Biochemist: The target is a PIN family toxin from a Lautropia toxin-antitoxin system, and the binder is a 68-residue minibinder.

Target sequence: MKLLLDTQVMKAWLTGATDRLSAETIALLQDPQNERYYSTASIWELSLKEGMGASNVKLNPHQVVTELKEQGFIELSLRAATLWRAFRLSSRIQRDPFDRLLLAQAQQKGLKLLTVDPQMLQHELPEVLAA

Starting design: QSIEDLSEEERKEARRKVLRFLDLYKNGEPITEEDYEGFYVGLLYVTLDTSEEAEEVKKKVIEIFFNR

Co-folded model of the target and the binder:
Amino acid sequence: MKLLLDTQVMKAWLTGATDRLSAETIALLQDPQNERYYSTASIWELSLKEGMGASNVKLNPHQVVTELKEQGFIELSLRAATLWRAFRLSSRIQRDPFDRLLLAQAQQKGLKLLTVDPQMLQHELPEVLAA
Amino acid sequence: QSIEDLSEEERKEARRKVLRFLDLYKNGEPITEEDYEGFYVGLLYVTLDTSEEAEEVKKKVIEIFFNR
Repeated sequence: MKLLLDTQVMKAWLTGATDRLSAETIALLQDPQNERYYSTASIWELSLKEGMGASNVKLNPHQVVTELKEQGFIELSLRAATLWRAFRLSSRIQRDPFDRLLLAQAQQKGLKLLTVDPQMLQHELPEVLAA
Repeated sequence: QSIEDLSEEERKEARRKVLRFLDLYKNGEPITEEDYEGFYVGLLYVTLDTSEEAEEVKKKVIEIFFNR
């Protein structure tokens, strides 16, 4: 499988808060036959929060990228085609602008988006997996 | 994309586009393709802006999308 983490799943994995993830999700992320991806959209989200100095447990965006690459995760960069697809998504599917970027990348690259978001999961999209 | 050389007017317009999007989103109002484009481009500029005005906009974005 080609797996893209949403931002919440990525944070849970990196911080060891894996009790928020299903046993199936943990098995998928530990299986060496699966390709594991993260998006620079999730890094952008973290960068906004770091700029405010708001977290007692800071996820430094540079350290997050370093750690993900060391674990063998593949980076997905935001491209113009991604933005154009995100602009055109139905608001009934997702109104959140950050989640739209992740969904657009999953659709373009044939990835499975791992998420805990009920709003995303309720549509039963073939590119979306419950984490 | 380098956006380091933006004028004060362009930075102000970026903040305005982000804030407009936040109002539409919070009120459950229809959001157009142009509104999404304005948000993404505007937020990119706001992310790199270190002014107090930009920091207040970033705070609002975080409150709405990342902290409920």

How does it sit?

Structural biologist: Its second and third helices cover a largely hydrophobic patch that includes the target's Trp44, Leu48, Phe87, Pro97 and Phe98, while its first helix reaches the target loop bearing Arg95 and Asp96. All structures and outcomes here are computed predictions, unverified by measurement.

Biochemist: Take arginine in place of the binder's Tyr25 and aspartate in place of Glu33. Tyr25, in helix one, lies against the target's Arg95 and Asp96, with a backbone hydrogen bond to Arg95. Glu33, in helix two, touches target Phe87 and forms a salt bridge with Arg88. What is the binding outcome?

Structural biologist: Impaired binding is predicted, with no reliable placement. Arginine may be repelled by the target's Arg95, but the two mutations can't be separated.

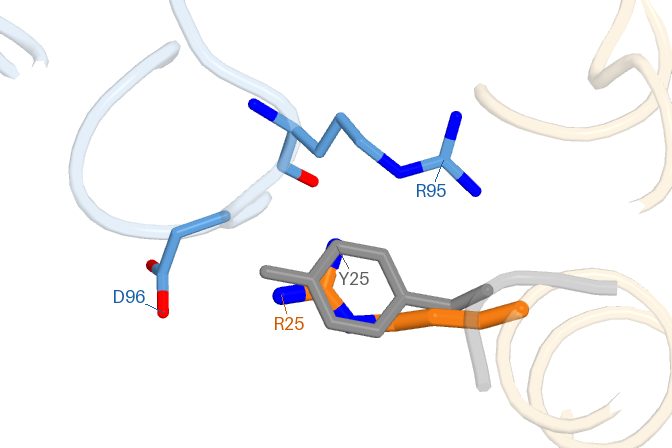
Arginine in place of Tyr25 near Arg95 and Asp96, with the old side chain gray, the new orange and target residues blue. These views use one predicted model apiece and draw its polar contacts as dashes; the description keeps to bonds found in a majority of the models.

Biochemist: Consider isoleucine in place of the binder's Tyr25, arginine in place of Tyr36 and glutamine in place of Glu37. The last two, in helix two, touch target Phe87; Tyr36 also meets Pro97 and hydrogen-bonds to Arg100 and Arg95's backbone. Does this hurt or help?

Structural biologist: It is predicted to hurt, leaving the pose uncertain. Losing two tyrosines and adding positive charge near the target's arginines could both contribute.

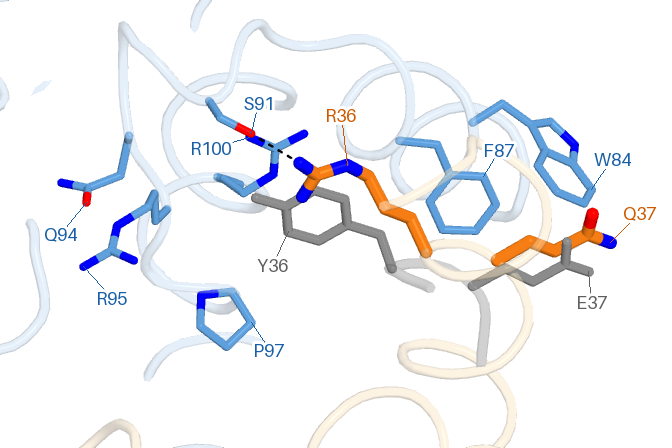
Arginine in place of Tyr36 and glutamine in place of Glu37, near target Phe87, Arg95, Pro97 and Arg100.

Biochemist: With only lysine in place of the binder's Glu37, beside target Phe87, is binding worse than the parent sequence's?

Structural biologist: No, it is predicted to be better, and this becomes the parent sequence. Lysine touches the same ring, so the contacts don't explain the gain.

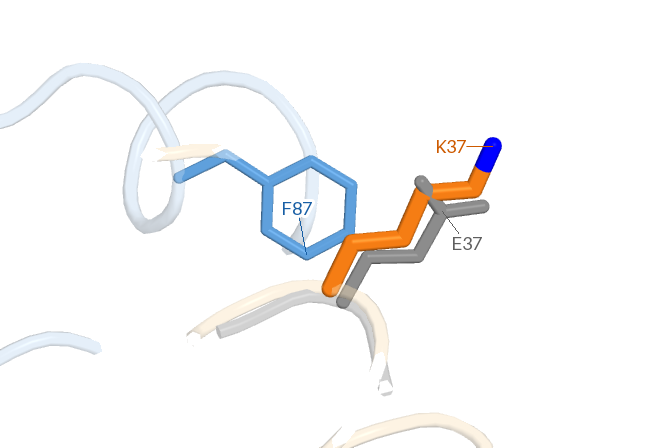
Lysine in place of Glu37, beside target Phe87.

Biochemist: What follows from glutamine in place of the binder's Tyr25, valine in place of Thr47 and asparagine in place of Arg68? Thr47, in helix two, hydrogen-bonds to target Trp44; the terminal Arg68 pairs with target Asp96.

Structural biologist: Greatly impaired predicted binding, without a dependable pose. A ring, a hydroxyl and a charge disappear together, and any could matter.

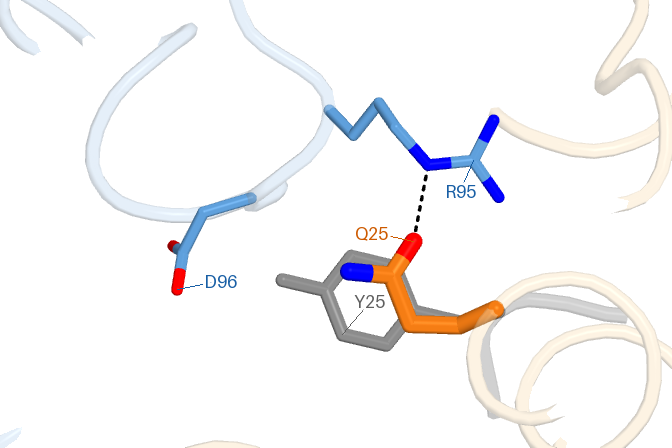
Glutamine in place of Tyr25, near target Arg95 and Asp96.

Biochemist: Does leucine in place of the binder's Glu29, with arginine in place of Lys58, help or hurt? Glu29, in a loop, makes a backbone hydrogen bond to target Arg95; Lys58, in helix three, touches target Leu48.

Structural biologist: It hurts in the model. Both contacts survive, so the cause is unclear.

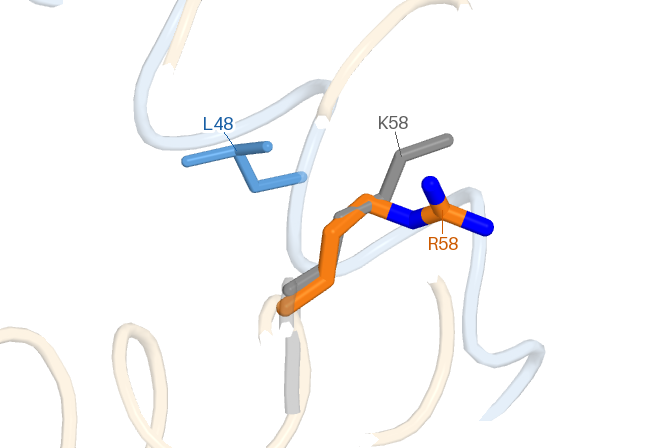
Arginine in place of Lys58, beside target Leu48.

Biochemist: In the binder's third helix, Ile62 contacts target Leu48, Lys49 and Met52, and Phe65 contacts Asp96, Pro97 and Phe98. Is binding worse with valine in place of Ile62 and isoleucine in place of Phe65?

Structural biologist: No, the prediction improves, and both carry forward. Val62 keeps its partners, Ile65 retains only Pro97, and the binder's Leu43 and Val61 lose contact with target Leu48 and Phe98, respectively. Smaller side chains might seat the helix more comfortably, though the contacts don't show that.

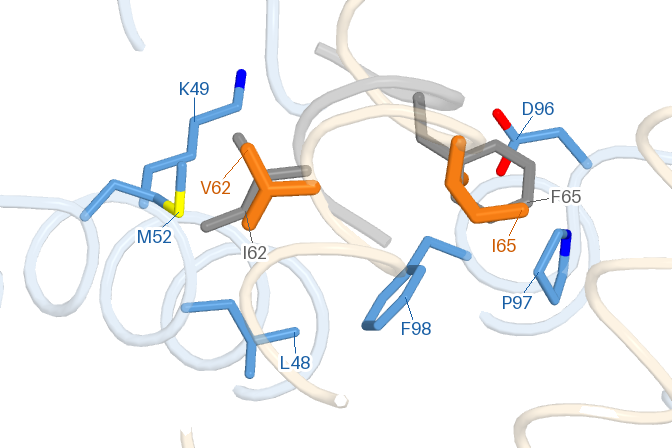
Valine in place of Ile62 and isoleucine in place of Phe65, near target Leu48, Met52, Pro97 and Phe98.

Biochemist: What about asparagine in place of the binder's Phe39, which covers target Pro97 and Phe98 from helix two, and lysine in place of Ile65, which touches Pro97?

Structural biologist: Predicted binding is severely impaired. Lys65 forms salt bridges with target Glu45 and Asp96, but Asn39 only grazes Pro97, and the binder's Phe66 leaves target Glu45 and Leu48. The charge pairs apparently can't replace hydrophobic packing.

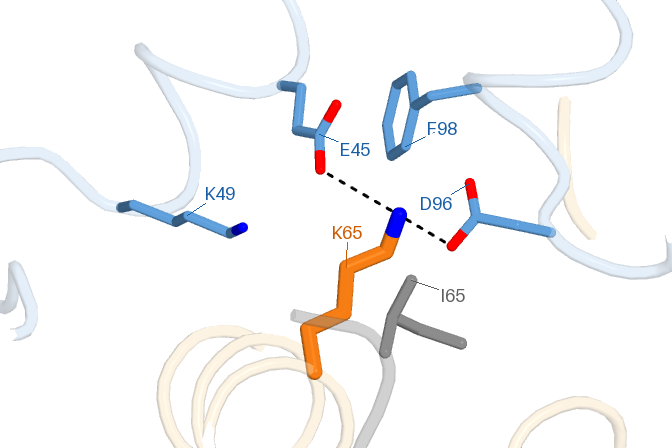
Lysine in place of Ile65 near target Glu45 and Asp96, with the old binder overlaid on the new pose.

Biochemist: The binder's loop residue Ile31 brushes target Ser91 and Arg95. Does threonine in place of Ile31 help or hurt, alongside glutamine in place of Arg68, the partner of target Asp96?

Structural biologist: It is expected to hurt. Thr31 hydrogen-bonds to Ser91, but the Asp96 salt bridge goes, as does binder Tyr36's bond to target Arg100. Those losses may outweigh the gain.

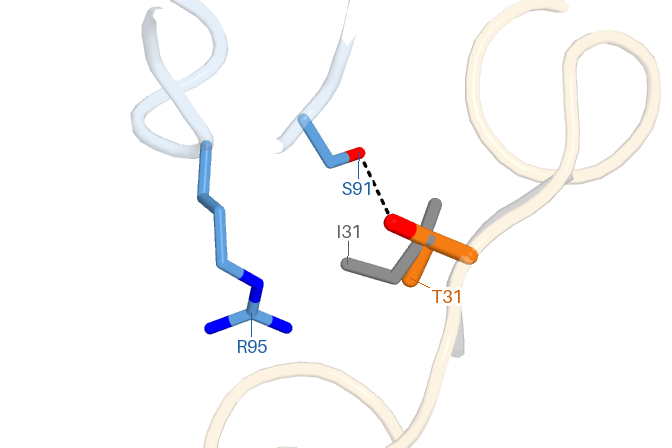
Threonine in place of Ile31, near target Ser91 and Arg95.

Biochemist: Is binding worse with just leucine in place of the binder's Ile65, against target Pro97?

Structural biologist: Yes, far worse in the prediction. Leu65 makes no lasting contact, binder Tyr25 and Tyr36 lose hydrogen bonds to target Arg95 and Arg100, and binder Phe39 leaves Phe98. Leucine and isoleucine are isomers, so shape probably matters here.

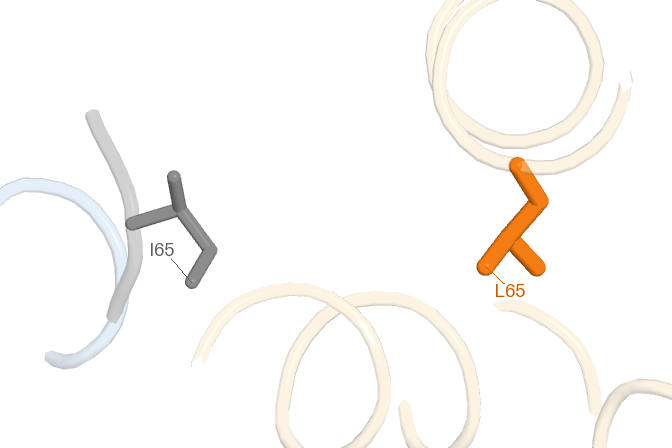
Leucine in place of Ile65, with the old binder overlaid on the new pose and no target residue close enough to draw.

Biochemist: What does arginine in place of the binder's Lys58, against target Leu48, do alone?

Structural biologist: Predicted binding is essentially unchanged, so the parent sequence stays. Arginine keeps the contact, probably because both side chains offer a long aliphatic stem.

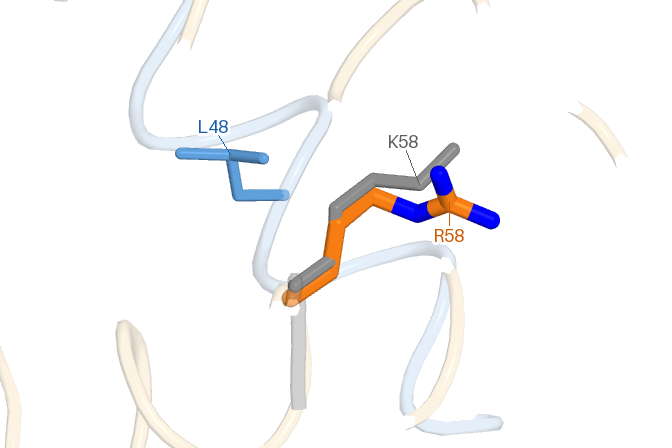
Arginine in place of Lys58, next to target Leu48.

Biochemist: Take aspartate in place of the binder's Tyr36, leucine in place of Tyr40 and phenylalanine in place of Thr47. Tyr40, in helix two, nestles among target Leu83, Ala86, Phe87, Pro97 and Leu101, hydrogen-bonding to Pro97's backbone. Help or harm?

Structural biologist: Great harm is predicted, and no convincing pose emerges. All three side chains lose their hydrogen-bonding hydroxyls, which plausibly contributes.

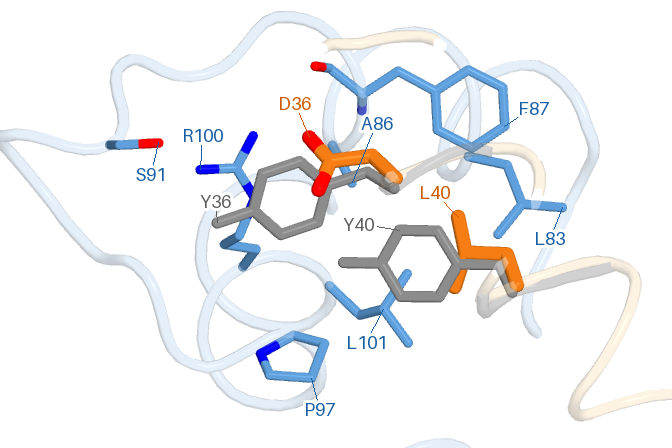
Leucine in place of Tyr40 and aspartate in place of Tyr36, overlaid on the earlier pose near target Phe87, Pro97 and Arg100.

Biochemist: Is binding worse with leucine in place of the binder's Phe39 and arginine in place of Leu43? Both originals touch target Phe98 from helix two, and Leu43 also meets Trp44.

Structural biologist: Yes, predicted binding is much worse, and the placement is unresolved. Burying a charge between aromatic rings is probably costly, though the smaller residue at 39 may contribute.

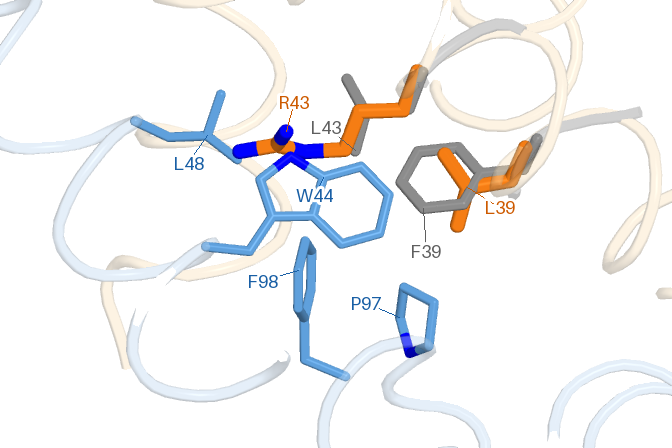
Arginine in place of Leu43 and leucine in place of Phe39, overlaid on the earlier pose near target Trp44 and Phe98.

Biochemist: How do leucine in place of the binder's Glu29, aspartate in place of Glu33 and leucine in place of Phe66 fare? Phe66, in helix three, contacts target Glu45, Leu48, Lys49 and Phe98.

Structural biologist: Predicted binding improves, and all three join the parent sequence. Leu29 and Asp33 keep their contacts with target Arg95 and Phe87. Leu66 keeps its partners and adds a backbone hydrogen bond to Lys49, while binder Ile65 gains target Phe98. Helix three may fit more snugly, but no mutation is isolated.

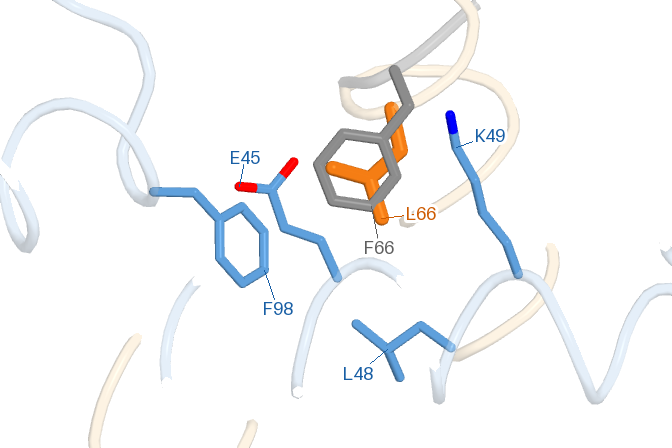
Leucine in place of Phe66, among target Glu45, Leu48, Lys49 and Phe98.

Biochemist: The binder's own Leu48, in helix two, has no persistent target contact, and its Lys59, in helix three, touches target Met52. Do glutamine in place of Leu48 and arginine in place of Lys59 hurt or help?

Structural biologist: They help in the model, and both are kept. Gln48 still has no steady partner and Arg59 still touches Met52, leaving the gain unexplained.

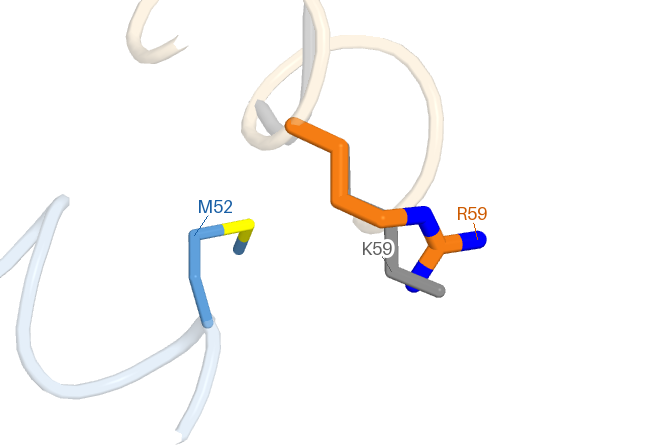
Arginine in place of Lys59, beside target Met52.

Biochemist: Is binding worse with leucine in place of the binder's Ile31 and phenylalanine in place of Val62, which meets target Leu48, Lys49 and Met52?

Structural biologist: Yes, it is predicted to be far worse. Leu31 remains peripheral, Phe62 trades target Leu48 for Ala54, and binder Leu66 loses its bond to Lys49. The ring may be too bulky.

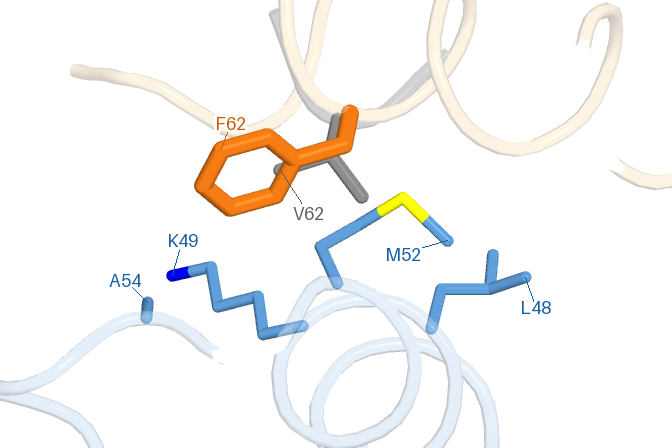
Phenylalanine in place of Val62, near target Leu48, Lys49, Met52 and Ala54.

Biochemist: What comes of phenylalanine in place of the binder's Tyr40, valine in place of Thr47 and isoleucine in place of Val62? Tyr40 and Thr47 hydrogen-bond to target Pro97 and Trp44.

Structural biologist: Strongly impaired predicted binding. Phe40 keeps much of its packing, Val47 touches target Leu48 and Ile62 keeps its partners, but both hydrogen bonds vanish. Binder Tyr36 regains its bond to target Arg100, while Asp33 leaves Phe87. The missing hydroxyls are the likeliest cause.

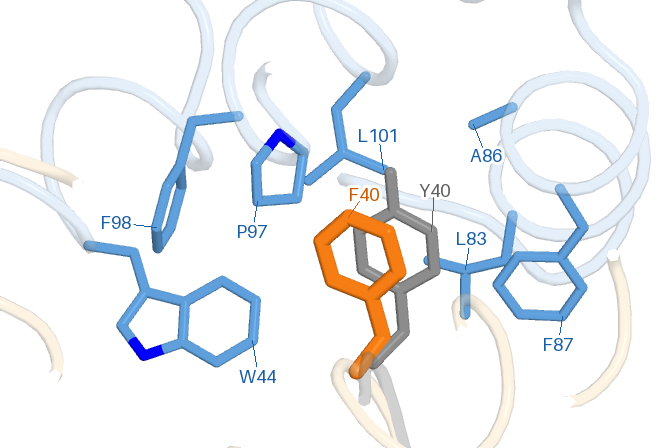
Phenylalanine in place of Tyr40, near target Trp44, Phe87, Pro97 and Leu101.

Biochemist: Which design is best overall?

Structural biologist: The one that gained Gln48 and Arg59, on top of Leu29, Asp33, Lys37, Val62, Ile65 and Leu66. It has a confidently modelled interface and is predicted to bind far better than the start.

Its sequence: QSIEDLSEEERKEARRKVLRFLDLYKNGLPITDEDYKGFYVGLLYVTQDTSEEAEEVKRKVVEIILNR

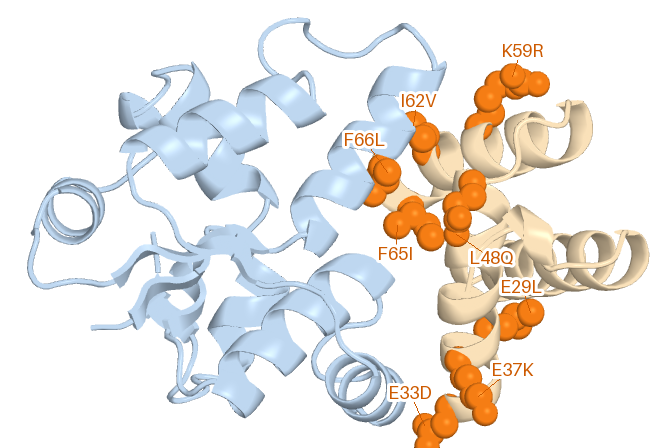
The final complex, with the target pale blue, the binder pale orange and side chains differing from the start as orange spheres.

Biochemist: What does this target want from a binder?

Structural biologist: The predictions favor tyrosines at binder positions 25, 36 and 40, combining packing with hydrogen bonds along the target's Arg95 to Pro97 stretch. They favor hydrophobic Phe39 and Leu43 over target Phe98, Thr47's hydroxyl toward target Trp44, and Arg68 opposite target Asp96, although these were only changed in combinations. Helix three does best with compact hydrophobic residues: Val62, Ile65 and Leu66. Single mutations support lysine over glutamate at 37 and isoleucine over leucine at 65. They suggest avoiding polar or charged residues on the hydrophobic patch, a bulky ring at 62, and loss of the hydrogen-bonding hydroxyls.